The starting design is a nanobody modelled against a single-stranded DNA-binding protein from Erysipelotrichaceae, which it meets mainly through its CDR2 and CDR3 loops.

Target sequence: MLNVFCLAGRLAEDPVMRETPGGIRMAEVTLEVERPFANAQGLYEKDRITLEVWRGLADTIGSVCRGGSWVTAKGRIASRPYEKDGKVWNNYSFVAERVDVLS

Starting nanobody: EVQLVESGGGLVQPGGSLTLSCAASGSSISNYILAWYRQAPGKKRELVAEINNLLITYYMDSVKGRFTISRDNAKNSVYLQMNSLRAEDTAVYYCAAGDAANPEDEFPHWGQGTLVTVSS

Computed backbone of the complex, before any changes:
């Protein structure tokens, strides 16, 4: 029943706007999320996490966000299984449900 | 299974206003994405406005500032307020719905449509 992710970070690049073959609008939004601890060299590494943003939310984010924008994102982790050579592989998507632009 | 019935279409003069209603039955719309589409004769059906379960909306460019989509989950209904109507808004308007959990899917549920005619 519990399936949630929460992230705060900067867009690594402008949102990538796409449309499915069925005409459904979406955006790929890649966030850089700084780790809360330094590595052995004293540097704070970043995780790059790509979100799927669908329909009206995608349109909004595409119009107001650019690379470097600060956002918070909340959503769910969706399974995207695929079959290759008779074997099922798990793939996962971070589906955004809410994205707030910090200013 | 949800069933959708549109109402409120009619003849209106340019510059006029009209409110379309879509009543849902068979299931609650609480977890649905809801939309209004329109199709003019000889043209492809086009998305006019959309509202999800978190009240995030979308409008096609030509209707922004003139049309407002809203939902009332307690009345199991979705509405389209159309203001400043123009001749090019003449079309059959359809209510459509799909599961908010699967936003990537095309909408499976459609009403029969209601005709809006904008003419002098």
């Amino acid at each position: 029943m519990l399936n949630v992710f929460c992230l705060a970070g900067r867009l690594a690049e402008d949102p990538v706007m796409r449309e499915t073959p069925g005409g459904i609008r979406m955006a790929e939004v890649t966030l850089e999320v700084e780790r809360p601890f330094a590595n052995a060299q004293g540097l704070y590494e970043k995780d790059r996490i790509t979100l799927e943003v669908w329909r009206g939310l995608a349109d909004t984010i595409g119009s107001v966000c650019r690379g470097g924008s600060w956002v918070t994102a909340k959503g769910r982790i969706a399974s995207r299984p695929y079959e290759k050579d008779g074997k099922v592989w798990n793939n996962y998507s971070f589906v955004a449900e809410r994205v707030d632009v910090l200013s | 299974e949800v069933q959708l019935v549109e109402s409120g279409g009619g003849l209106v003069q340019p510059g006029g206003s009209l409110t379309l209603s879509c009543a849902a039955s068979g299931s609650s719309i609480s977890n649905y994405i809801l939309a209004w589409y329109r199709q003019a004769p000889g043209k492809k059906r086009e998305l006019v406005a959309e509202i999800n379960n978190l009240l995030i909306t979308y409008y096609m460019d030509s209707v922004k500032g003139r049309f407002t989509i809203s939902r009332d989950n307690a009345k199991n209904s979705v509405y389209l307020q159309m203001n400043s109507l123009r001749a090019e808004d003449t079309a059959v308007y359809y209510c459509a719905a799909g599961d908010a959990a699967n936003p990537e899917d095309e909408f499976p549920h459609w009403g029969q449509g209601t005709l809006v005619t904008v003419s002098s």

Residues are numbered sequentially along each chain, without an antibody numbering scheme. In CDR2, Glu50 forms salt bridges with target Arg25 and Arg55, Leu54 rests on target Glu97, and Ile56 and Tyr58 lie along a target helix. In CDR3, Pro103 and Glu104 cover target Trp54, while Pro103 and Asp105 make backbone hydrogen bonds to target Arg55, a loop residue. All structures and binding effects here are computed, and only experiments could confirm them.

Round 1 gives the nanobody tyrosine in place of Pro103, isoleucine in place of Glu104 and methionine in place of Asp105. It ranks far worse than the start. The original trio holds target Trp54 and Arg55, and Glu104 also pairs with target Arg80. The variant has no reliable placement on the target, perhaps because three hydrophobic side chains reshape this stretch and remove two negative charges.

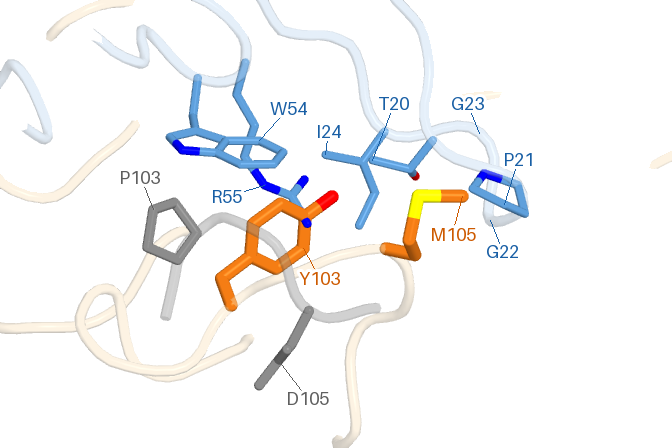
Tyr103 and Met105, overlaid on the earlier pose near target Trp54 and Arg55, with old side chains gray, new ones orange and target residues blue. Only one of the repeated predictions is pictured each time, with dashes for its possible hydrogen bonds; the text follows the consensus of the predictions, so the two can differ.

Round 2, with asparagine in place of Ala101 and tyrosine in place of Pro103, scores far below the start. The Ala101 backbone ordinarily bonds to target Arg76, so both mutations alter contact residues. No dependable complex emerges, and their effects cannot be separated.

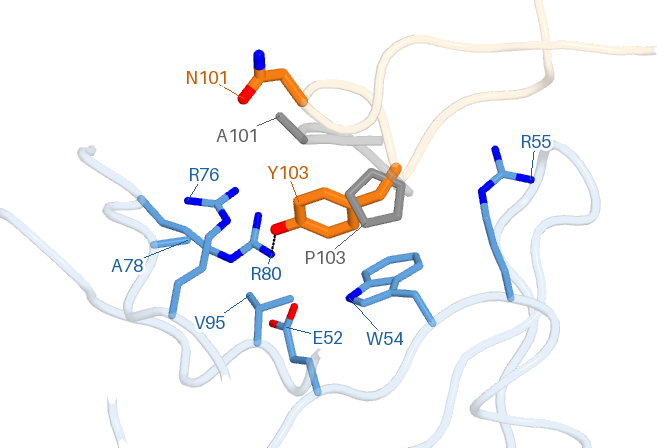
Nanobody Asn101 and Tyr103, with target Trp54, Arg55 and Arg76.

Round 3 tries aspartate in place of Glu50, histidine in place of Tyr58 and threonine in place of Asp105. The set is predicted to impair binding severely. A shorter acid may not reach the target arginines, and histidine offers less surface than tyrosine to target Arg25 and Asp59, but the docking is too uncertain to check either idea.

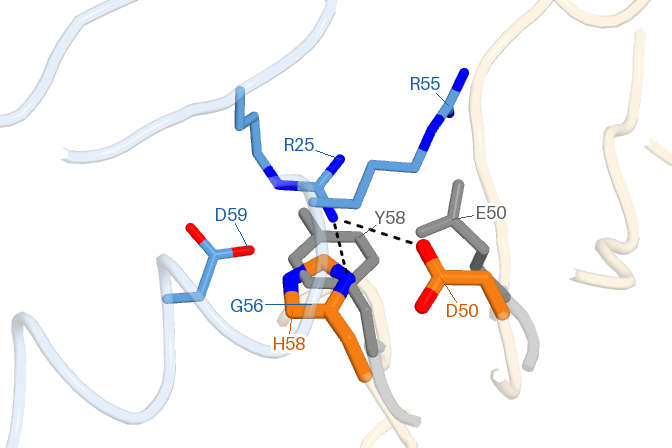
The Asp50 and His58 mutations beside target Arg25, Arg55 and Asp59.

In round 4, proline in place of Ile33 ranks far worse than the start. This CDR1 isoleucine only grazes target Arg55, so contacts do not explain why the nanobody loses its defined position. Proline may distort the backbone, since it restricts rotation and lacks an amide hydrogen.

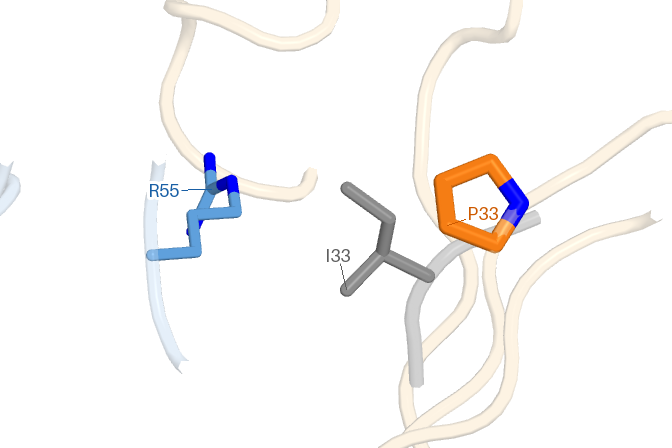
Proline in place of Ile33, near target Arg55.

Round 5 puts glycine in place of Leu54 and valine in place of Gly98, and scores above the start. Position 54 trades packing against target Glu97 for a backbone hydrogen bond to target Arg98. In CDR3, Val98 leans on target Arg55, where glycine had no steady contact.

The rest of the interface adjusts too. Nanobody Asn52 gains a hydrogen bond to the backbone of target Glu97, and the Thr57 backbone gains one to target Thr60. Nanobody Glu50 and Phe107 stop packing against target Arg55, and Glu104 loses its salt bridge. Removing leucine may let CDR2 settle closer to the target strand, though neither mutation is tested alone. Both are carried forward in the best design so far.

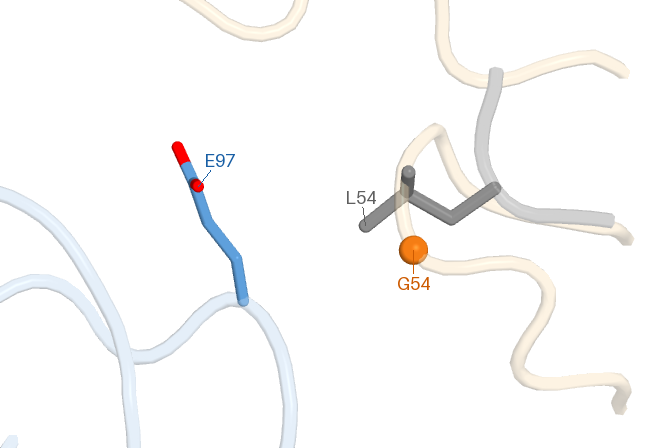
Glycine in place of Leu54, beside target Glu97.

Round 6 tests tryptophan in place of Asn52, which scores far below the best design so far. Asparagine bonds to the backbone of target Glu97, whereas the variant finds no convincing fit. The indole ring is probably too large for so close an approach.

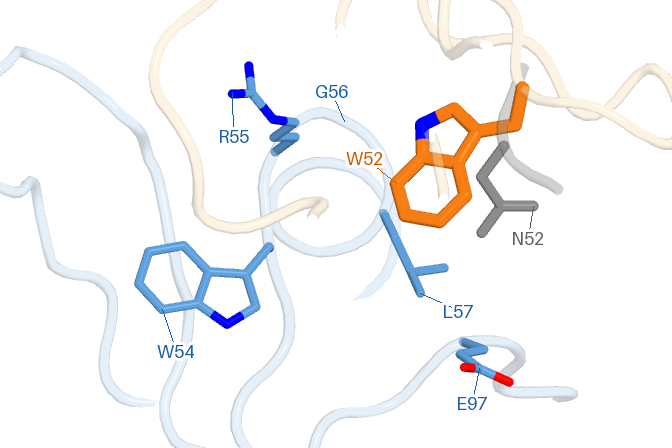
Tryptophan in place of Asn52, with target Trp54, Leu57 and Glu97.

Round 7 combines lysine in place of Asn53, leucine in place of Thr57 and tyrosine in place of Pro103, and ranks far worse. Asn53 only brushes target Glu97, but Thr57 bonds to target Thr60 and Pro103 sits on target Trp54. Disturbing both loops may be why the complex is poorly defined.

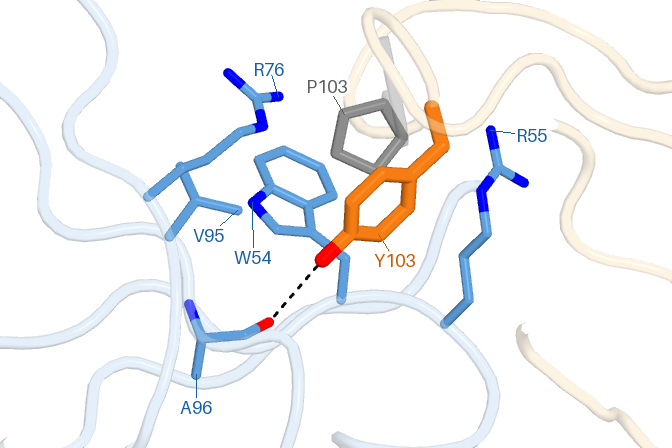
Tyrosine in place of Pro103, near target Trp54, Arg55 and Val95.

In round 8, leucine in place of Pro103 and alanine in place of Glu106 are predicted to impair binding greatly. Leucine lacks proline's rigidity beside target Trp54, and alanine may fall short of target Gly22, which Glu106 touches. Either could matter, but the new contacts cannot be modelled reliably.

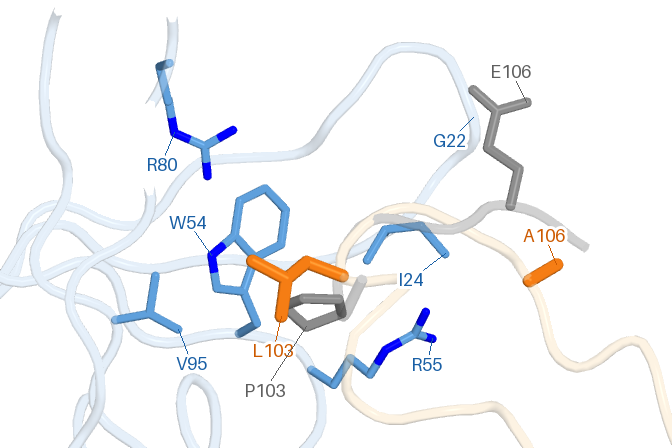
Nanobody Leu103 and Ala106, with target Gly22, Trp54 and Arg55.

Round 9 introduces arginine in place of Asn53, glutamine in place of Gly54 and glutamate in place of Val98. It scores far below the best design so far, with no settled orientation. Two long side chains may crowd CDR2 near target Glu97 and Arg98, and the acid at 98 does not rescue the design despite the nearby target Arg55.

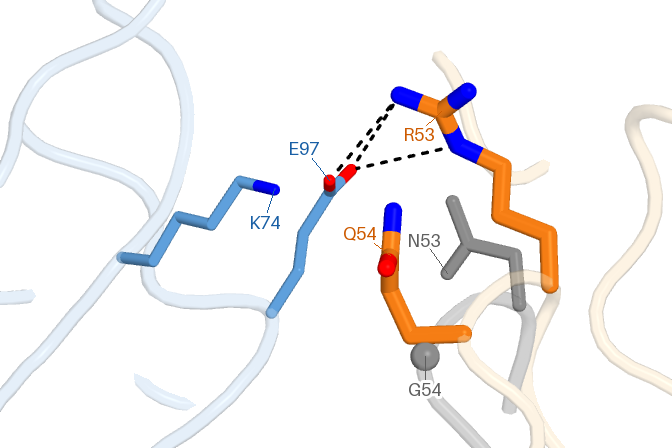
The Arg53 and Gln54 mutations near target Lys74 and Glu97.

Round 10 has just glutamine in place of Val98, and ranks worse. Valine's packing against target Arg55 gives way to an uncertain complex. An arginine offers a hydrocarbon stem as well as a charge, and a compact nonpolar neighbour may suit it better than a flexible polar one.

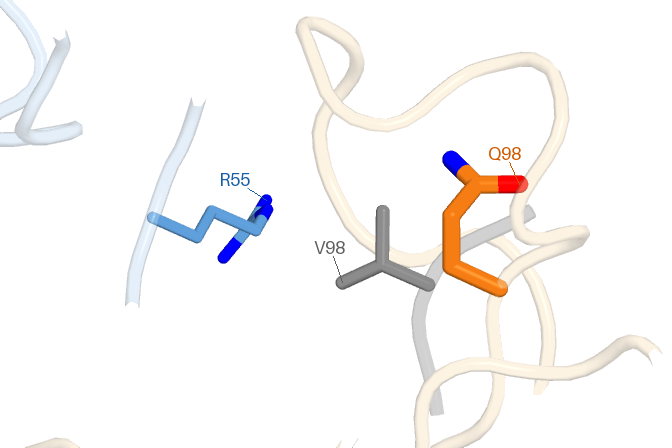
Glutamine in place of Val98, beside target Arg55.

Round 11, with serine in place of Asn52 and isoleucine in place of Val98, scores below the best design so far. Isoleucine still rests on target Arg55, but serine here loses the hydrogen bond to target Glu97 and hardly reaches it. The cost could come from that loss, from the extra bulk at 98, or from both.

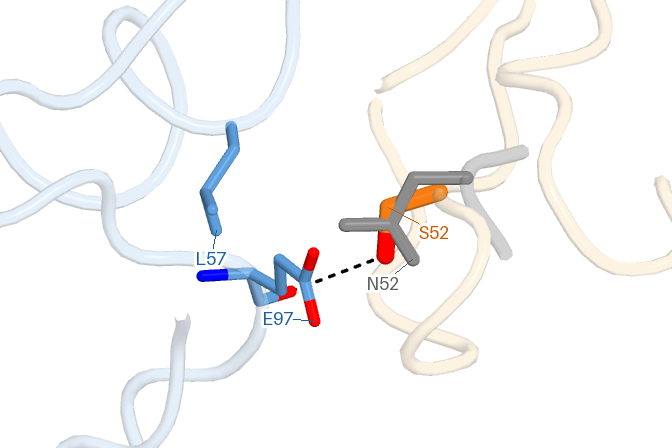
Serine in place of Asn52, with target Leu57 and Glu97.

Round 12 brings valine in place of Ile56, arginine in place of Tyr58 and valine in place of Ala101. The variant ranks far worse. Ile56 had lain against target Leu57 and Arg98, Tyr58 against target Gly56 and Asp59, and Ala101 had bonded to target Arg76. Poorer packing along the helix is plausible, though no trustworthy structure shows it.

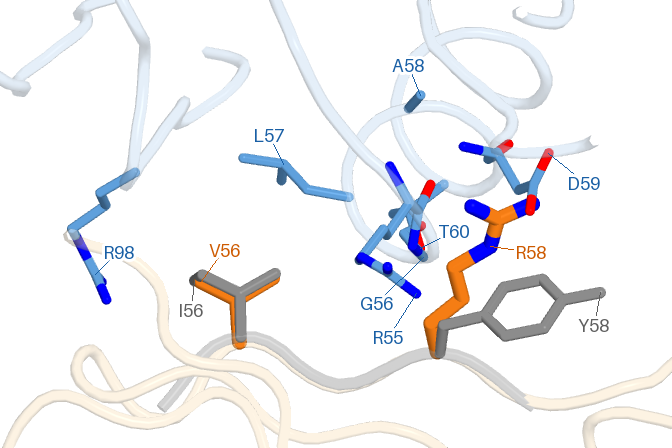
Nanobody Val56 and Arg58, overlaid on the earlier pose by target Gly56, Leu57, Asp59 and Arg98.

In round 13, tryptophan in place of Ile56 and methionine in place of Pro103 are predicted to impair binding. Trp56 spreads over target Gly56, Leu57 and Thr60 but leaves target Arg98. Met103 keeps proline's contacts and adds target Val95, while nanobody Glu50 and Phe107 return to target Arg55. However, nanobody Gly54 and Thr57 lose their backbone hydrogen bonds, and Tyr58 leaves target Asp59. The added packing apparently fails to repay the disruption of CDR2.

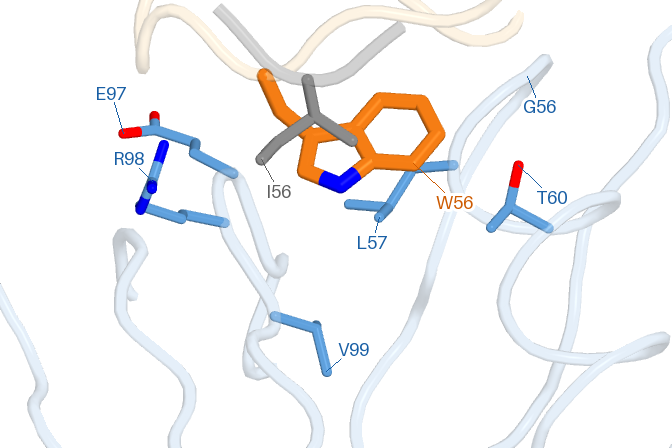
Tryptophan in place of Ile56, with target Gly56, Leu57, Thr60 and Arg98.

Round 14 puts tryptophan in place of Val98 and scores far below the best design so far. Valine fits against target Arg55, but with tryptophan the nanobody cannot be placed with confidence, suggesting that room here is limited.

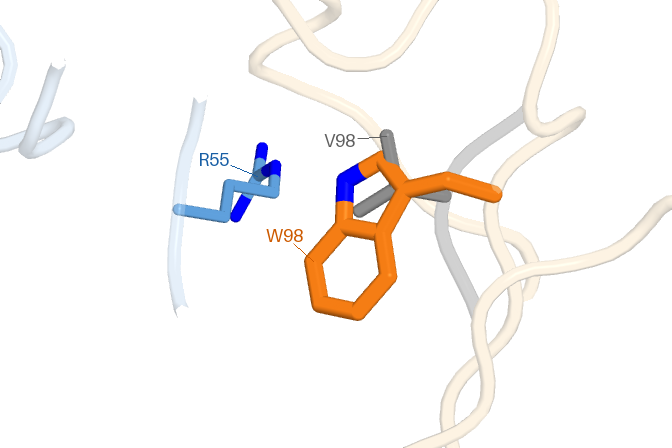
Tryptophan in place of Val98, next to target Arg55.

In round 15, aspartate in place of Ala101 is predicted to improve binding. The backbone hydrogen bond to target Arg76 remains, and the new carboxylate adds a salt bridge to the same residue. As this is the only mutation, charge pairing is the likely reason. Asp101 joins the best design so far.

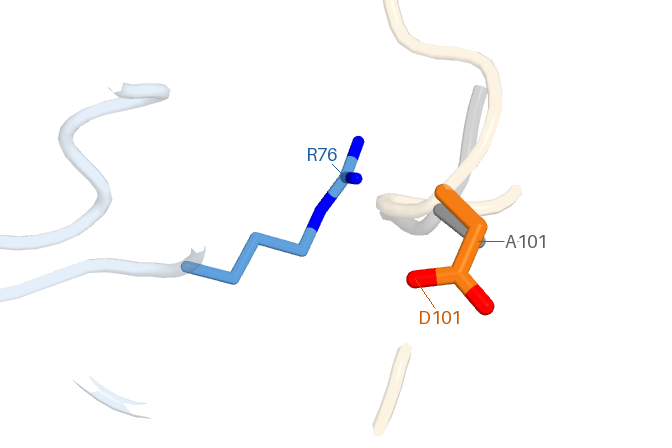
Aspartate in place of Ala101, beside target Arg76.

Round 16 combines serine in place of Asn52, threonine in place of Ile56 and arginine in place of Asn102, and ranks better. Thr56 stays against target Leu57, gives up target Arg98 and adds a hydrogen bond to the backbone of target Val99, which isoleucine's side chain cannot make. Ser52 this time keeps the bond to the backbone of target Glu97, so its behaviour seems to depend on context. Arg102 makes no steady contact, where asparagine only skimmed target Arg76.

Nanobody Gly54 also switches from target Arg98 to a backbone-to-backbone bond with target Glu97. Nanobody Ile33 eases off target Arg55, and Asp101 loses its backbone bond while keeping its salt bridge. Better pairing with the target strand may explain the gain, but no single mutation can take the credit. All three are carried forward.

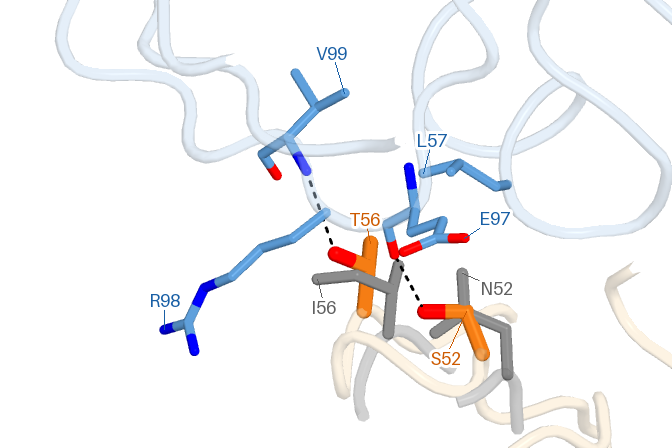
The Ser52 and Thr56 mutations, with target Leu57, Glu97, Arg98 and Val99.

Round 17 tries lysine in place of Ile33, glutamate in place of Asn53 and serine in place of Glu106. It ranks far worse, and its position on the target is unresolved. Asn53 by now hydrogen-bonds to target Glu97, which a glutamate could repel. Lysine could likewise repel target Arg55, and serine may miss target Gly22.

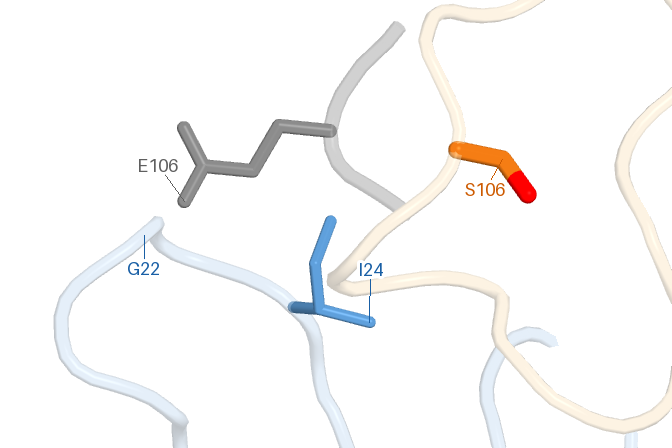
Serine in place of Glu106, overlaid on the earlier pose near target Gly22 and Ile24.

The best design overall comes from round 16 and carries Ser52, Gly54, Thr56, Val98, Asp101 and Arg102. It ranks far better than the start, and its interface is predicted with confidence.

Final nanobody: EVQLVESGGGLVQPGGSLTLSCAASGSSISNYILAWYRQAPGKKRELVAEISNGLTTYYMDSVKGRFTISRDNAKNSVYLQMNSLRAEDTAVYYCAAVDADRPEDEFPHWGQGTLVTVSS

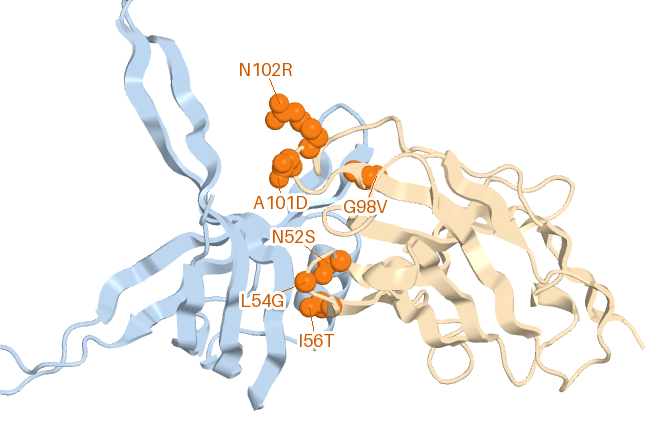
The whole final complex, with the target pale blue, the nanobody pale orange and side chains that differ from the start as orange spheres.

Against this target, the predictions favor a CDR2 that hydrogen-bonds to the strand running from target Glu97 to Val99. That means small polar side chains at nanobody positions 52 and 56, asparagine at 53 and glycine at 54. Alongside them, nanobody Glu50, Thr57 and Tyr58 hold the helix from target Gly56 to Thr60.

In CDR3, they favor a compact nonpolar valine at 98 against target Arg55 and an acid at 101 opposite target Arg76. Nanobody Pro103 through Glu106, which cover target Trp54, Arg55 and Gly22, are best retained, although they are only ever mutated in combinations. The clearest things to avoid in the nanobody are tryptophan at 52 or 98, glutamine at 98 and proline at 33. More tentatively, avoid bulk that gains packing at the expense of CDR2's hydrogen bonds.